# Questions and answers on a minibinder for a mycobacterial DUF3846 protein

The target is the DUF3846 domain-containing protein from *Mycobacteroides abscessus*.

Target sequence: MSVGISIPSDDKESLVVKNFHSLGDYQCAVGGYIEAIGLGHHGLGFFANEEAKLIGLRFNWRATTLWWLHQFPDRSNDVICGDVVLVGPADDRGATQSVPRSFRLLLLNSSTYAVEVSETEATGWQRARHEFADYFDACSWGLDFAWRQPTIKQIRVVAVT

Starting minibinder, which serves as the first reference: MKRSKESAKILRAVKYEAIPIVAKDGSGKSPKEVAVEKGIIESDEFTDEEVEEIVEAAEKARQ

Co-folded model of the target and the binder:
């Protein structure tokens, strides 16, 4: 059993925290057989419908934006379609683990977000003045900002406590 | 549950980035047709000409 976060492609639907007990639970959540998409840092990933583009599932802007944020500074040539499940890293046996508690709190228990950037690959984060009520709006704004600034090496979205 | 004006403006940047990516599908459909089918945009949100300008600008930037 692991804690995942469903991110529906319909942006009128809220994120849903769920307990996943089997492969079948993940398959039900995405509407078919799963494909794993690594986000990179922290071992986060998505499970998505492996046939999403073939069967014409709709663009998932929240999942796509989060994925692109974790690819930065690399620019992606792909998008994510259909409902997805955000999952944590696989353990030593390949079993999917829960989304880390700190990230669950960031997505689900925060009311205000800010974008931080760094011009190095080390620490040295600088916070932009803009604040957002929605996590994915912060991600979108941050990407657009950072893509325009060649000196930025890292970007993240943090809660404003 | 309508998106606010500010949030809708922010979402446009994601759409501008996604449109050129999906326009490469090779089907013979217009870029707008593909973007609407994929749910990136609504049919009344951008004209065909506007979408083609977005794709053209992205192609020039990749040169």
């Amino acid at each position: 059993m692991s804690v995942g976060i469903s991110i529906p492609s319909d942006d009128k639907e809220s994120l849903v925290v769920k307990n996943f007990h089997s492969l079948g639970d993940y398959q039900c959540a995405v509407g078919g057989y799963i494909e794993a998409i690594g986000l990179g840092h922290h071992g986060l990933g998505f499970f998505a419908n492996e046939e999403a583009k073939l069967i014409g599932l709709r663009f998932n802007w929240r999942a796509t934006t989060l994925w692109w944020l974790h690819q930065f500074p690399d620019r992606s040539n792909d998008v994510i379609c259909g409902d997805v499940v955000l999952v944590g890293p696989a353990d030593d046996r390949g079993a999917t683990q829960s989304v880390p508690r700190s990230f669950r709190l960031l997505l689900l228990n925060s009311s205000t977000y800010a974008v931080e950037v760094s011009e190095t690959e080390a620490t040295g984060w600088q916070r932009a003045r803009h604040e957002f009520a929605d996590y994915f709006d912060a991600c979108s704004w941050g990407l657009d900002f950072a893509w325009r600034q060649p000196t930025i090496k890292q970007i993240r979205v943090v809660a404003v406590t | 549950m309508k998106r606010s004006k500010e949030s809708a403006k922010i979402l446009r940047a994601v759409k501008y980035e996604a449109i050129p990516i999906v326009a490469k599908d090779g089907s013979g459909k217009s870029p707008k047709e593909v973007a609407v089918e994929k749910g990136i945009i609504e049919s009344d949100e951008f004209t065909d000409e506007e979408v083609e300008e977005i794709v053209e600008a992205a192609e020039k930037a990749r040169q």

All structures and effects here are computed: each effect is a structure prediction model's judgement of the interface, and no experiment has confirmed any of them.

## Around Phe59 and Arg58

Q: Binder residue Ile40 sits in a loop and packs against the target's Phe59. Is p.Ile40Phe a predicted gain-of-affinity substitution?

A: No, it is predicted to reduce affinity. The model no longer places the binder with confidence, so no new contacts can be read. Phe is larger and flatter than Ile, and may not fit the space beside Phe59. The reference keeps Ile40.

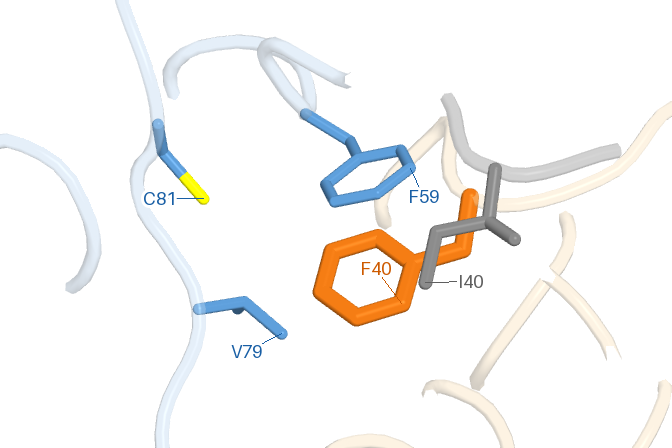
Close-up of p.Ile40Phe, with the old side chain in gray, the new one in orange and the target's Phe59, Val79 and Cys81 in blue. Throughout, dashed lines are the polar contacts of just the one model drawn; a bond that most other predictions lack is treated as absent in the text.

Q: Glu42, in the same binder loop, makes only slight contact with the target's Arg58. Does the p.Glu42Leu variant bind the target less well than the reference, by prediction?

A: Yes, much less well in the model, and the binding pose becomes uncertain. Leu removes a negative charge near a positive Arg, which may contribute, although so light a contact hardly accounts for so large a drop. Glu42 stays.

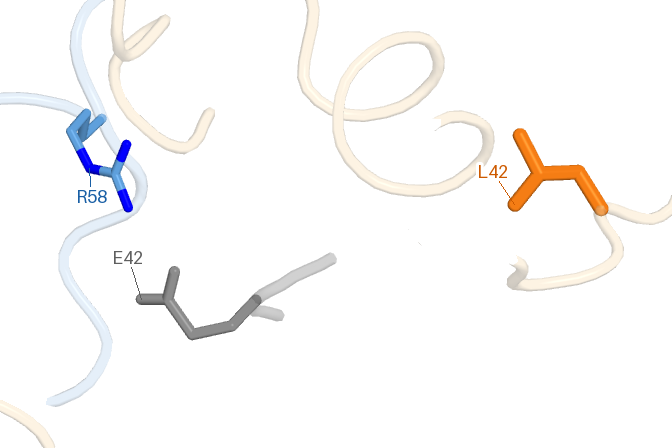
Close-up of p.Glu42Leu near the target's Arg58, with the variant laid onto the earlier design's pose.

Q: On helix 1 of the binder, Ala18 packs on the target's Phe59 and Val22 on its Val79. I would be grateful to learn whether the p.Ala18Val, p.Val22Ile variant is expected to keep, gain or lose binding to the target.

A: It is likely to lose binding, by a wide margin in the prediction, with no dependable placement of the new side chains. Both substitutions add bulk, so crowding is a reasonable inference, but the step cannot say which one matters. Neither is carried forward.

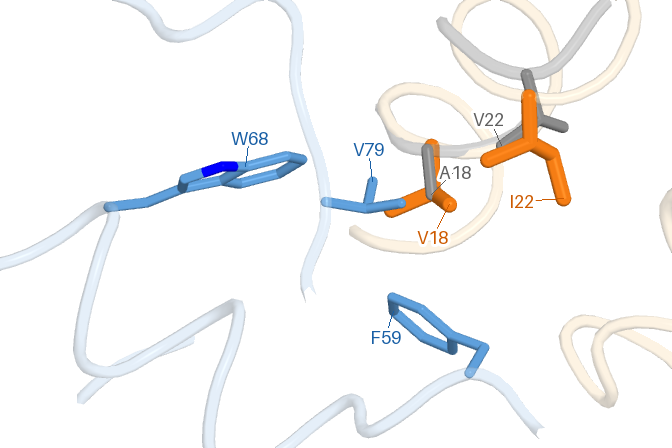
Close-up of p.Ala18Val and p.Val22Ile beside the target's Phe59, Trp68 and Val79.

Q: Val14 on helix 1 packs on the target's Phe59 and Ser140, while Gly39 and Glu42 only graze the loop at Phe59 and Arg58. Does the combination p.Val14Arg, p.Gly39Ser, p.Glu42Ile leave predicted binding unchanged?

A: No, predicted binding goes down sharply, and the model cannot settle the complex. Arg puts a positive charge where a greasy side chain met Phe59, a plausible contributor. With three substitutions together, none can be singled out. The reference is unchanged.

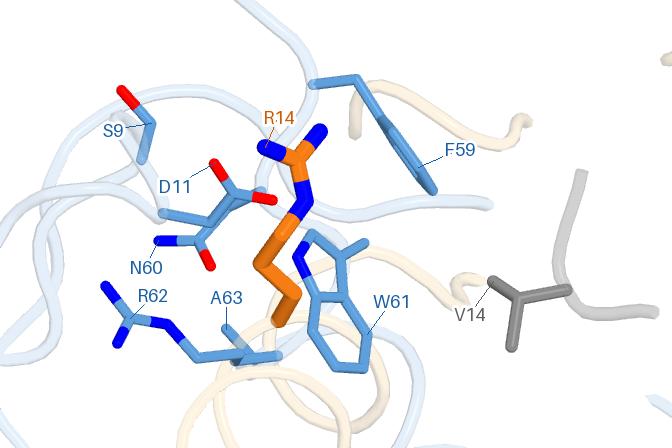
Close-up of p.Val14Arg near the target's Phe59, Trp61 and Arg62, with the variant laid onto the earlier design's pose.

## From Trp61 to Asn77

Q: The binder's Arg3 forms salt bridges with the target's Asp11 and Asp137 and packs on Trp61, which Leu11 also covers. Ile21, on helix 1, packs on Trp68, Asn77, Asp78 and Val79. Is it true, as my colleague thinks, that the p.Arg3Gln, p.Leu11Ile, p.Ile21Val variant is predicted to bind more poorly than the reference? I would value your opinion.

A: Yes, your colleague is right as far as the prediction goes. The new contacts cannot be read reliably. Val is smaller than Ile and would cover less of the target at position 21, one possible reason among three untested ones. All three original residues remain.

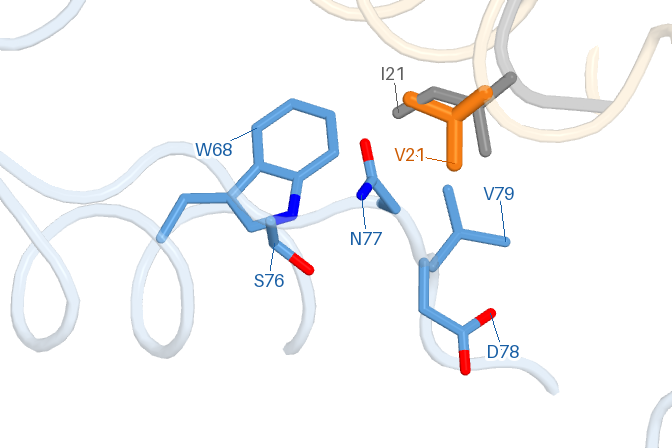
Close-up of p.Ile21Val beside the target's Trp68, Asn77, Asp78 and Val79.

Q: Gly39 lies lightly against the target's Arg58 and Phe59, and Arg62, on helix 3 of the binder, hydrogen-bonds to Asn77. Is predicted binding to the target worse or better with p.Gly39Tyr and p.Arg62Thr?

A: Worse, and by a large margin in the model, which finds no trustworthy pose. Tyr brings a big side chain to a spot where Gly has none, so a clash is a fair inference, though the shorter Thr may also play a part. Gly39 and Arg62 stay.

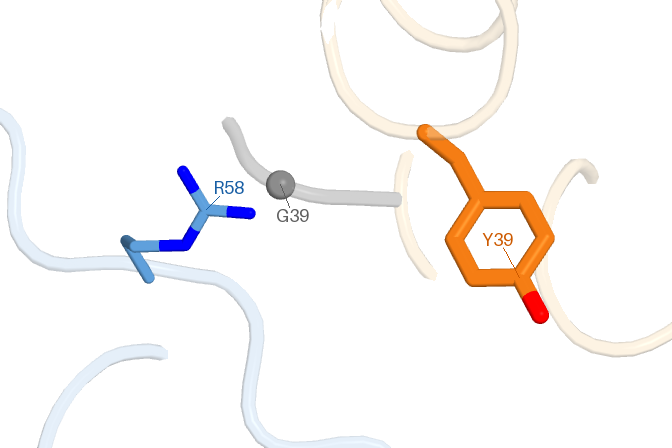
Close-up of p.Gly39Tyr near the target's Arg58, with the variant laid onto the earlier design's pose.

Q: Glu17 on helix 1 packs between the target's Trp68 and Trp147 and forms a salt bridge with Arg75. Its neighbour Ala18 packs on Phe59. Is p.Glu17Phe with p.Ala18Phe a predicted gain-of-affinity substitution pair?

A: No, the pair is predicted to reduce affinity, and the placement is again unsure. Replacing small Ala18 with a large ring may crowd Phe59, but the step does not separate this from the change at 17. The reference stands.

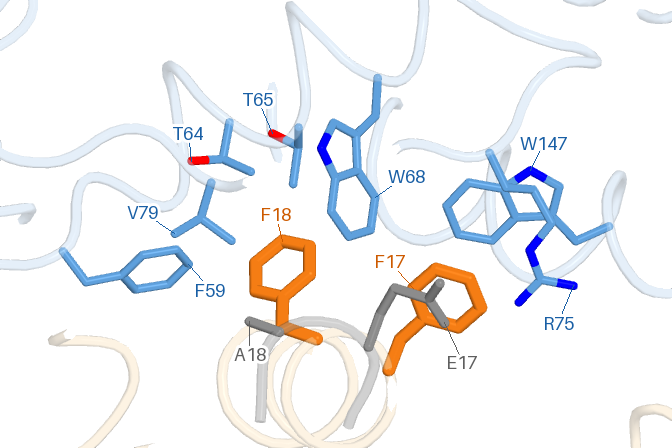
Close-up of p.Glu17Phe and p.Ala18Phe near the target's Phe59, Trp68, Arg75 and Trp147.

Q: Gly39 and Glu42 return, both touching the target's Arg58 only lightly. Does the p.Gly39Ala, p.Glu42Asp variant bind the target less well than the reference, by prediction?

A: Yes, far less well in the model, with no firm pose. Both changes are small, and Asp even keeps the negative charge. The contacts do not explain the size of the loss. Gly39 and Glu42 remain.

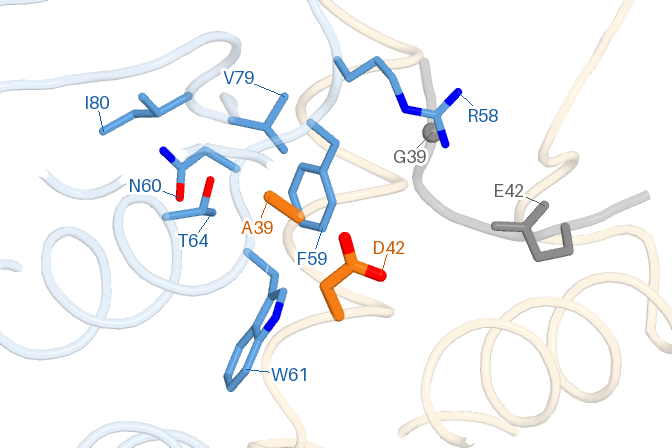
Close-up of p.Gly39Ala and p.Glu42Asp near the target's Arg58 and Phe59, with the variant laid onto the earlier design's pose.

Q: Leu11 packs on the target's Trp61, and Ala13, at the start of helix 1, packs on Asp144. I would be grateful to learn whether the p.Leu11Asp, p.Ala13Glu variant is expected to keep, gain or lose binding to the target.

A: It is likely to lose binding, according to the prediction, which gives no clear arrangement. Glu13 would bring a negative charge toward the negative Asp144, so repulsion may contribute; Asp11 could matter too. Neither is kept.

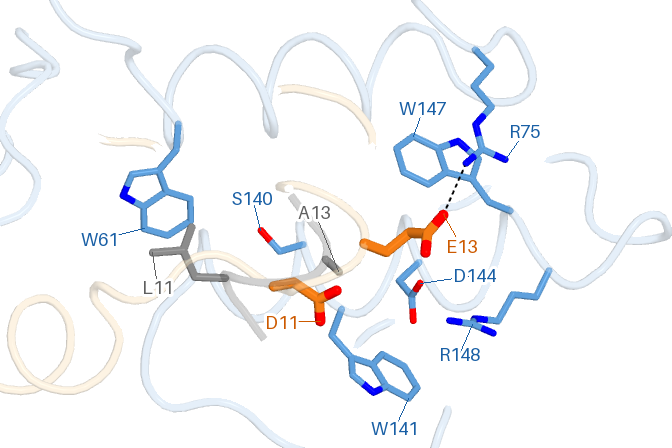
Close-up of p.Leu11Asp and p.Ala13Glu near the target's Trp61, Ser140 and Asp144.

## Helix 1 and the Trp68 and Trp147 patch

Q: Asp25, toward the end of helix 1, has no steady contact with the target. Does p.Asp25Gln leave predicted binding unchanged?

A: No, predicted binding goes up. Gln25 hydrogen-bonds to the target's Asp78, and Val14 now also packs on Thr65. A neutral, polar side chain probably suits the neighbourhood of Asp78 better than another negative one. The reference now carries Gln25.

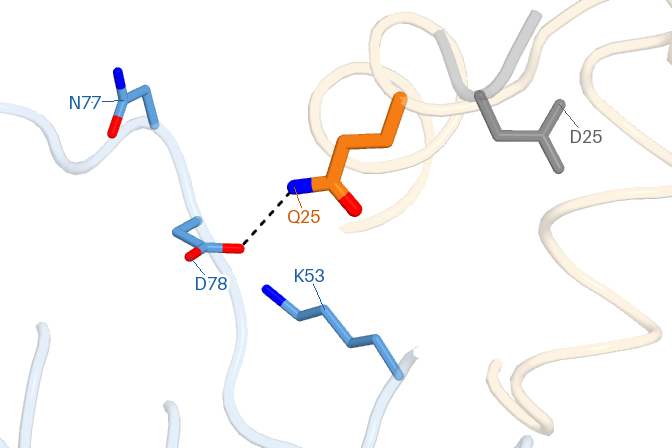
Close-up of p.Asp25Gln near the target's Lys53, Asn77 and Asp78.

Q: Ala8, in the loop before helix 1, has no steady contact, while Glu17 packs on the target's Trp68 and Trp147 and pairs with Arg75. Is it true, as my colleague thinks, that the p.Ala8Glu, p.Glu17Leu variant is predicted to bind more poorly than the reference? I would value your opinion.

A: Yes, the prediction sides with your colleague. Leu17 still packs on both Trp residues but loses the salt bridge, and Glu8 finds no steady partner. Ile10 also leaves Ser140 and Trp141, and Ala13 leaves Asp144. Leu has no polar group to offer Arg75, a likely cost. The reference keeps Ala8 and Glu17.

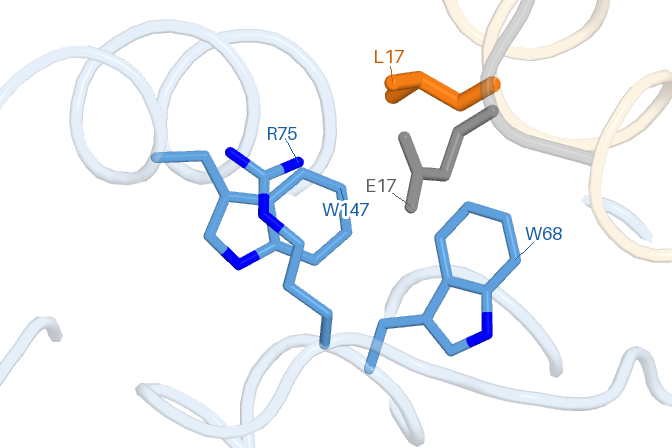
Close-up of p.Glu17Leu beside the target's Trp68, Arg75 and Trp147.

Q: Now the same change at position 17 stands alone, with Glu17 again starting from its packing on Trp68 and Trp147 and its salt bridge with Arg75. Is predicted binding worse or better with p.Glu17Leu?

A: Worse, in the model. Leu17 keeps the packing but not the salt bridge, and Ala13 again loses Asp144. This isolates the substitution: greasy contact with the two Trp residues does not seem to be enough here. Glu17 stays.

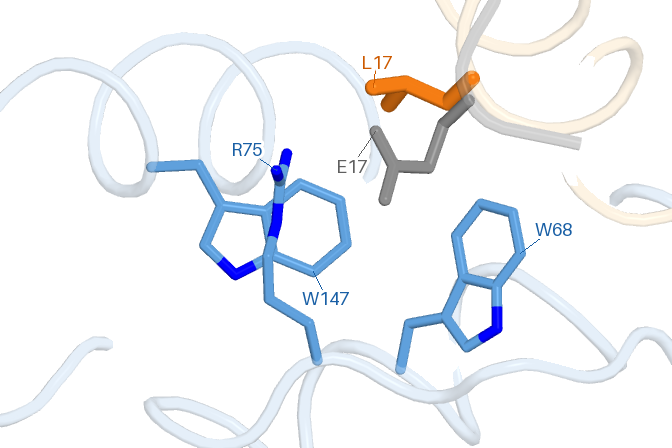
Close-up of p.Glu17Leu, made alone, with the target's Trp68, Arg75 and Trp147.

Q: Met1 brushes the target's Asp11, Ser7 hydrogen-bonds to Asp137, and Ile21 packs on Trp68, Asn77 and Asp78. Is p.Met1Leu, p.Ser7Gln, p.Ile21Leu a predicted gain-of-affinity combination?

A: No, it is predicted to reduce affinity. Leu21 keeps its contacts and adds Val79, but Leu1 and Gln7 have no steady contact, and Gln25 loses its hydrogen bond to Asp78. That last loss may be part of the cause; the three changes cannot be told apart. None is kept.

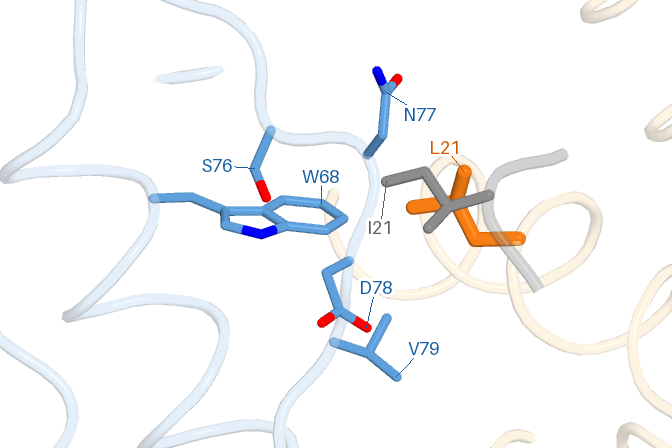
Close-up of p.Ile21Leu beside the target's Trp68, Asn77, Asp78 and Val79.

## The start of helix 1 and the Ser140 surface

Q: Leu11 packs on the target's Trp61, and Val14 on Phe59, Thr65 and Ser140. Does the p.Leu11Asn, p.Val14Ile variant bind the target less well than the reference, by prediction?

A: No, it is predicted to bind much better. Asn11 now packs on Ser140, Ile14 on Trp68, Ser140 and Trp147, and Gln25 on Lys53. This comes despite losing Arg3's salt bridge with Asp11 and Ser7's hydrogen bond. The larger, greasy Ile may fill the Trp patch better, but the pair is untested separately. Both join the reference.

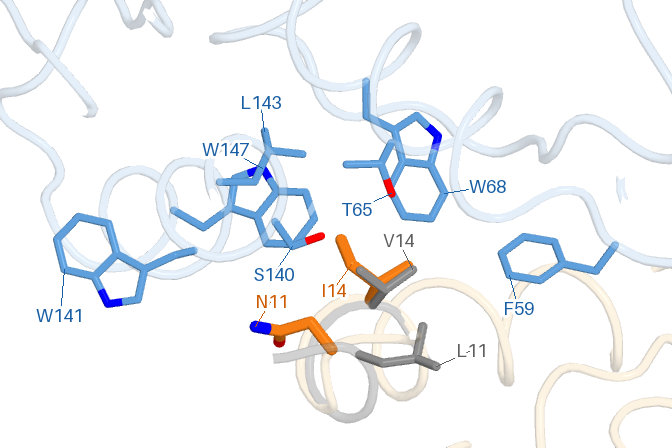
Close-up of p.Leu11Asn and p.Val14Ile near the target's Phe59, Trp68, Ser140 and Trp147.

Q: Glu17 still packs on the target's Trp68 and Trp147 and pairs with Arg75. I would be grateful to learn whether the p.Glu17Arg variant is expected to keep, gain or lose binding to the target.

A: It is likely to keep it; the model sees about the same binding. Arg17 packs on Trp68, Trp147 and Arg75 and hydrogen-bonds to the backbone of Ser76, which may offset having a like charge close to Arg75. With no gain, the reference retains Glu17.

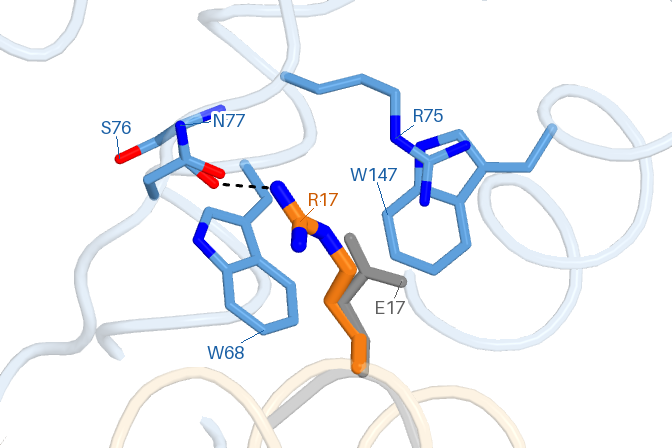
Close-up of p.Glu17Arg near the target's Trp68, Arg75, Ser76 and Trp147.

Q: In the reference Ser7 has no steady contact, Ile10 packs on the target's Phe59 and Trp61, and Glu17 holds its place between Trp68, Trp147 and Arg75. Does the combination p.Ser7Met, p.Ile10Met, p.Glu17Arg leave predicted binding unchanged?

A: No, predicted binding goes up. Met7 packs on Ser14, Met10 keeps Phe59 and Trp61, and Arg17 packs on Trp68, Arg75 and Trp147, still near a like charge. Lys5 gains a hydrogen bond to the backbone of Ala133, and Ala8 packs on Trp61 and Asp134. Since Arg17 alone changed little, the gain probably depends on the Met residues or on the combination. All three enter the reference.

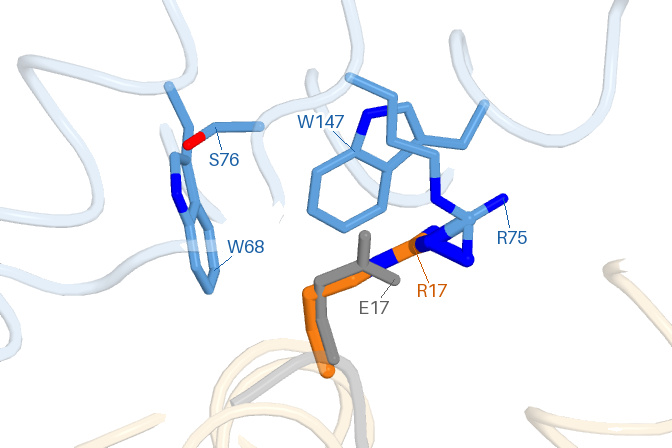
Close-up of p.Glu17Arg, from the triple variant, near the target's Trp68, Arg75, Ser76 and Trp147.

## Phe59 and its neighbours again

Q: Met10 packs on the target's Phe59 and Trp61, Asn11 packs on Ser140, and Lys38, on helix 2, shares a backbone-to-backbone hydrogen bond with Phe59. Is it true, as my colleague thinks, that the p.Met10Ile, p.Asn11Ile, p.Lys38Asp variant is predicted to bind more poorly than the reference? I would value your opinion.

A: Yes, your colleague's view matches the prediction, and the drop is large. The pose is too uncertain to show why. A side-chain change at 38 need not remove a backbone hydrogen bond, so the cause stays open. The reference is unchanged.

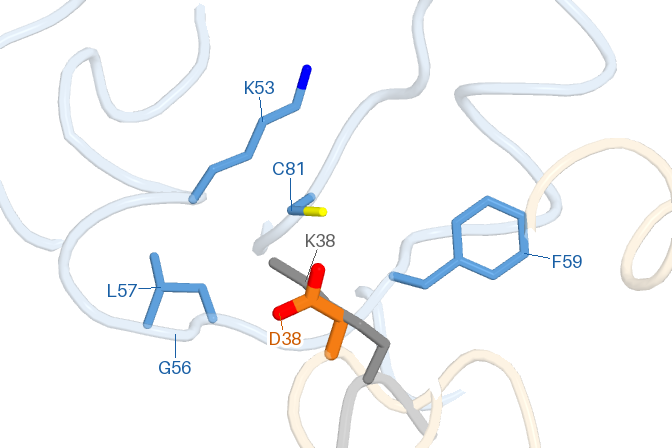
Close-up of p.Lys38Asp near the target's Lys53, Leu57 and Phe59.

Q: Ile21 packs on the target's Trp68, Asn77, Asp78 and Val79. Is predicted binding worse or better with p.Ile21Ala?

A: Worse, by the model's estimate. Ala21 only grazes Asn77, Asp78 and Val79 and no longer reaches Trp68. Hydrogen bonds from Lys5 and Gln25 disappear, as does Asn11's packing on Ser140. Ala is probably too small to cover this patch. Ile21 remains.

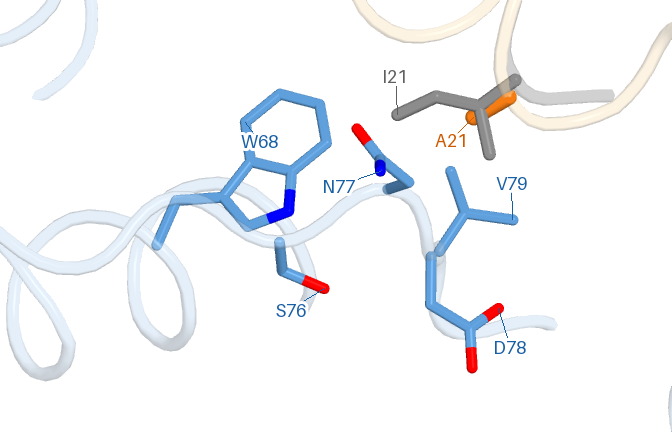
Close-up of p.Ile21Ala beside the target's Trp68, Asn77, Asp78 and Val79.

Q: Glu6 grazes the target's Asp134, Ile14 packs on Phe59, Thr65, Trp68 and Ser140, and Ile40 packs on Phe59. Is p.Glu6Asn, p.Ile14His, p.Ile40Met a predicted gain-of-affinity combination?

A: No, it is predicted to reduce affinity greatly, and no reliable pose emerges. His is more polar than Ile and may suit the greasy surroundings of position 14 poorly, but the other two changes could share the blame. The reference keeps all three residues.

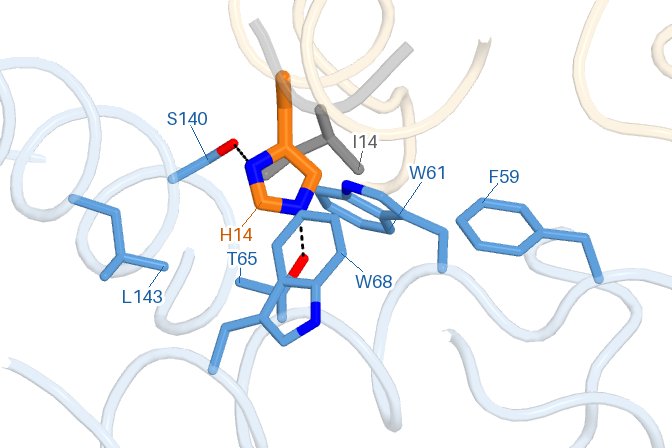
Close-up of p.Ile14His near the target's Phe59, Thr65, Trp68 and Ser140.

## The whole interface

The best design overall is the reference that carries Met7, Met10, Asn11, Ile14, Arg17 and Gln25. It is predicted to bind far better than the starting design, with a confident modelled interface.

Final design: MKRSKEMAKMNRAIKYRAIPIVAKQGSGKSPKEVAVEKGIIESDEFTDEEVEEIVEAAEKARQ

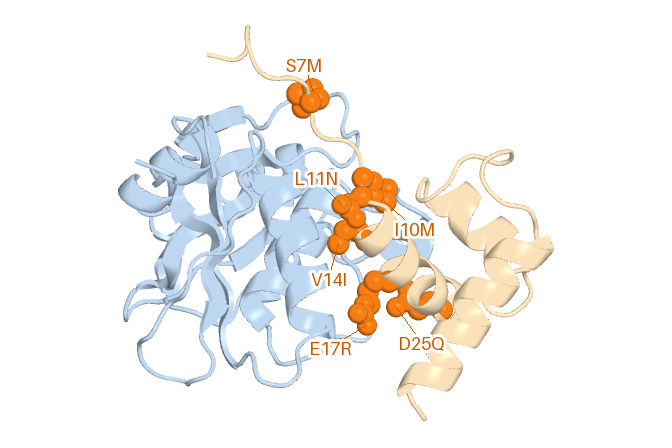
The whole final complex, with the target in pale blue, the binder in pale orange and the side chains that differ from the start as orange spheres.

## What this target wants from a binder

The predictions favor a greasy helix 1 face against the target's Phe59, Trp68 and Val79. Ile suits position 21: Ala alone weakens predicted binding, and Val and Leu appear only in losing combinations. Ile at 14 belongs to a strongly favored pair, whereas Arg and His there appear in losing sets. Small Ala18 is best left alone, since both larger replacements come in losing pairs.

At the edges, polar groups help. Position 17 favors a long, charged side chain that can pack on Trp68 and Trp147 while engaging the region of Arg75; Glu and Arg score alike when exchanged alone, and Leu does worse. Gln25 suits Asp78 better than Asp does. Near Asp144, adding negative charge is a doubtful choice.

In the loop before helix 1, Met7, Met10 and Asn11 accompany gains, though their separate shares are unknown. In the loop facing Phe59 and Arg58, the predictions favor keeping Gly39, Ile40 and Glu42. Phe at 40 and Leu at 42 each lose on their own, while every change at 39 is entangled with another.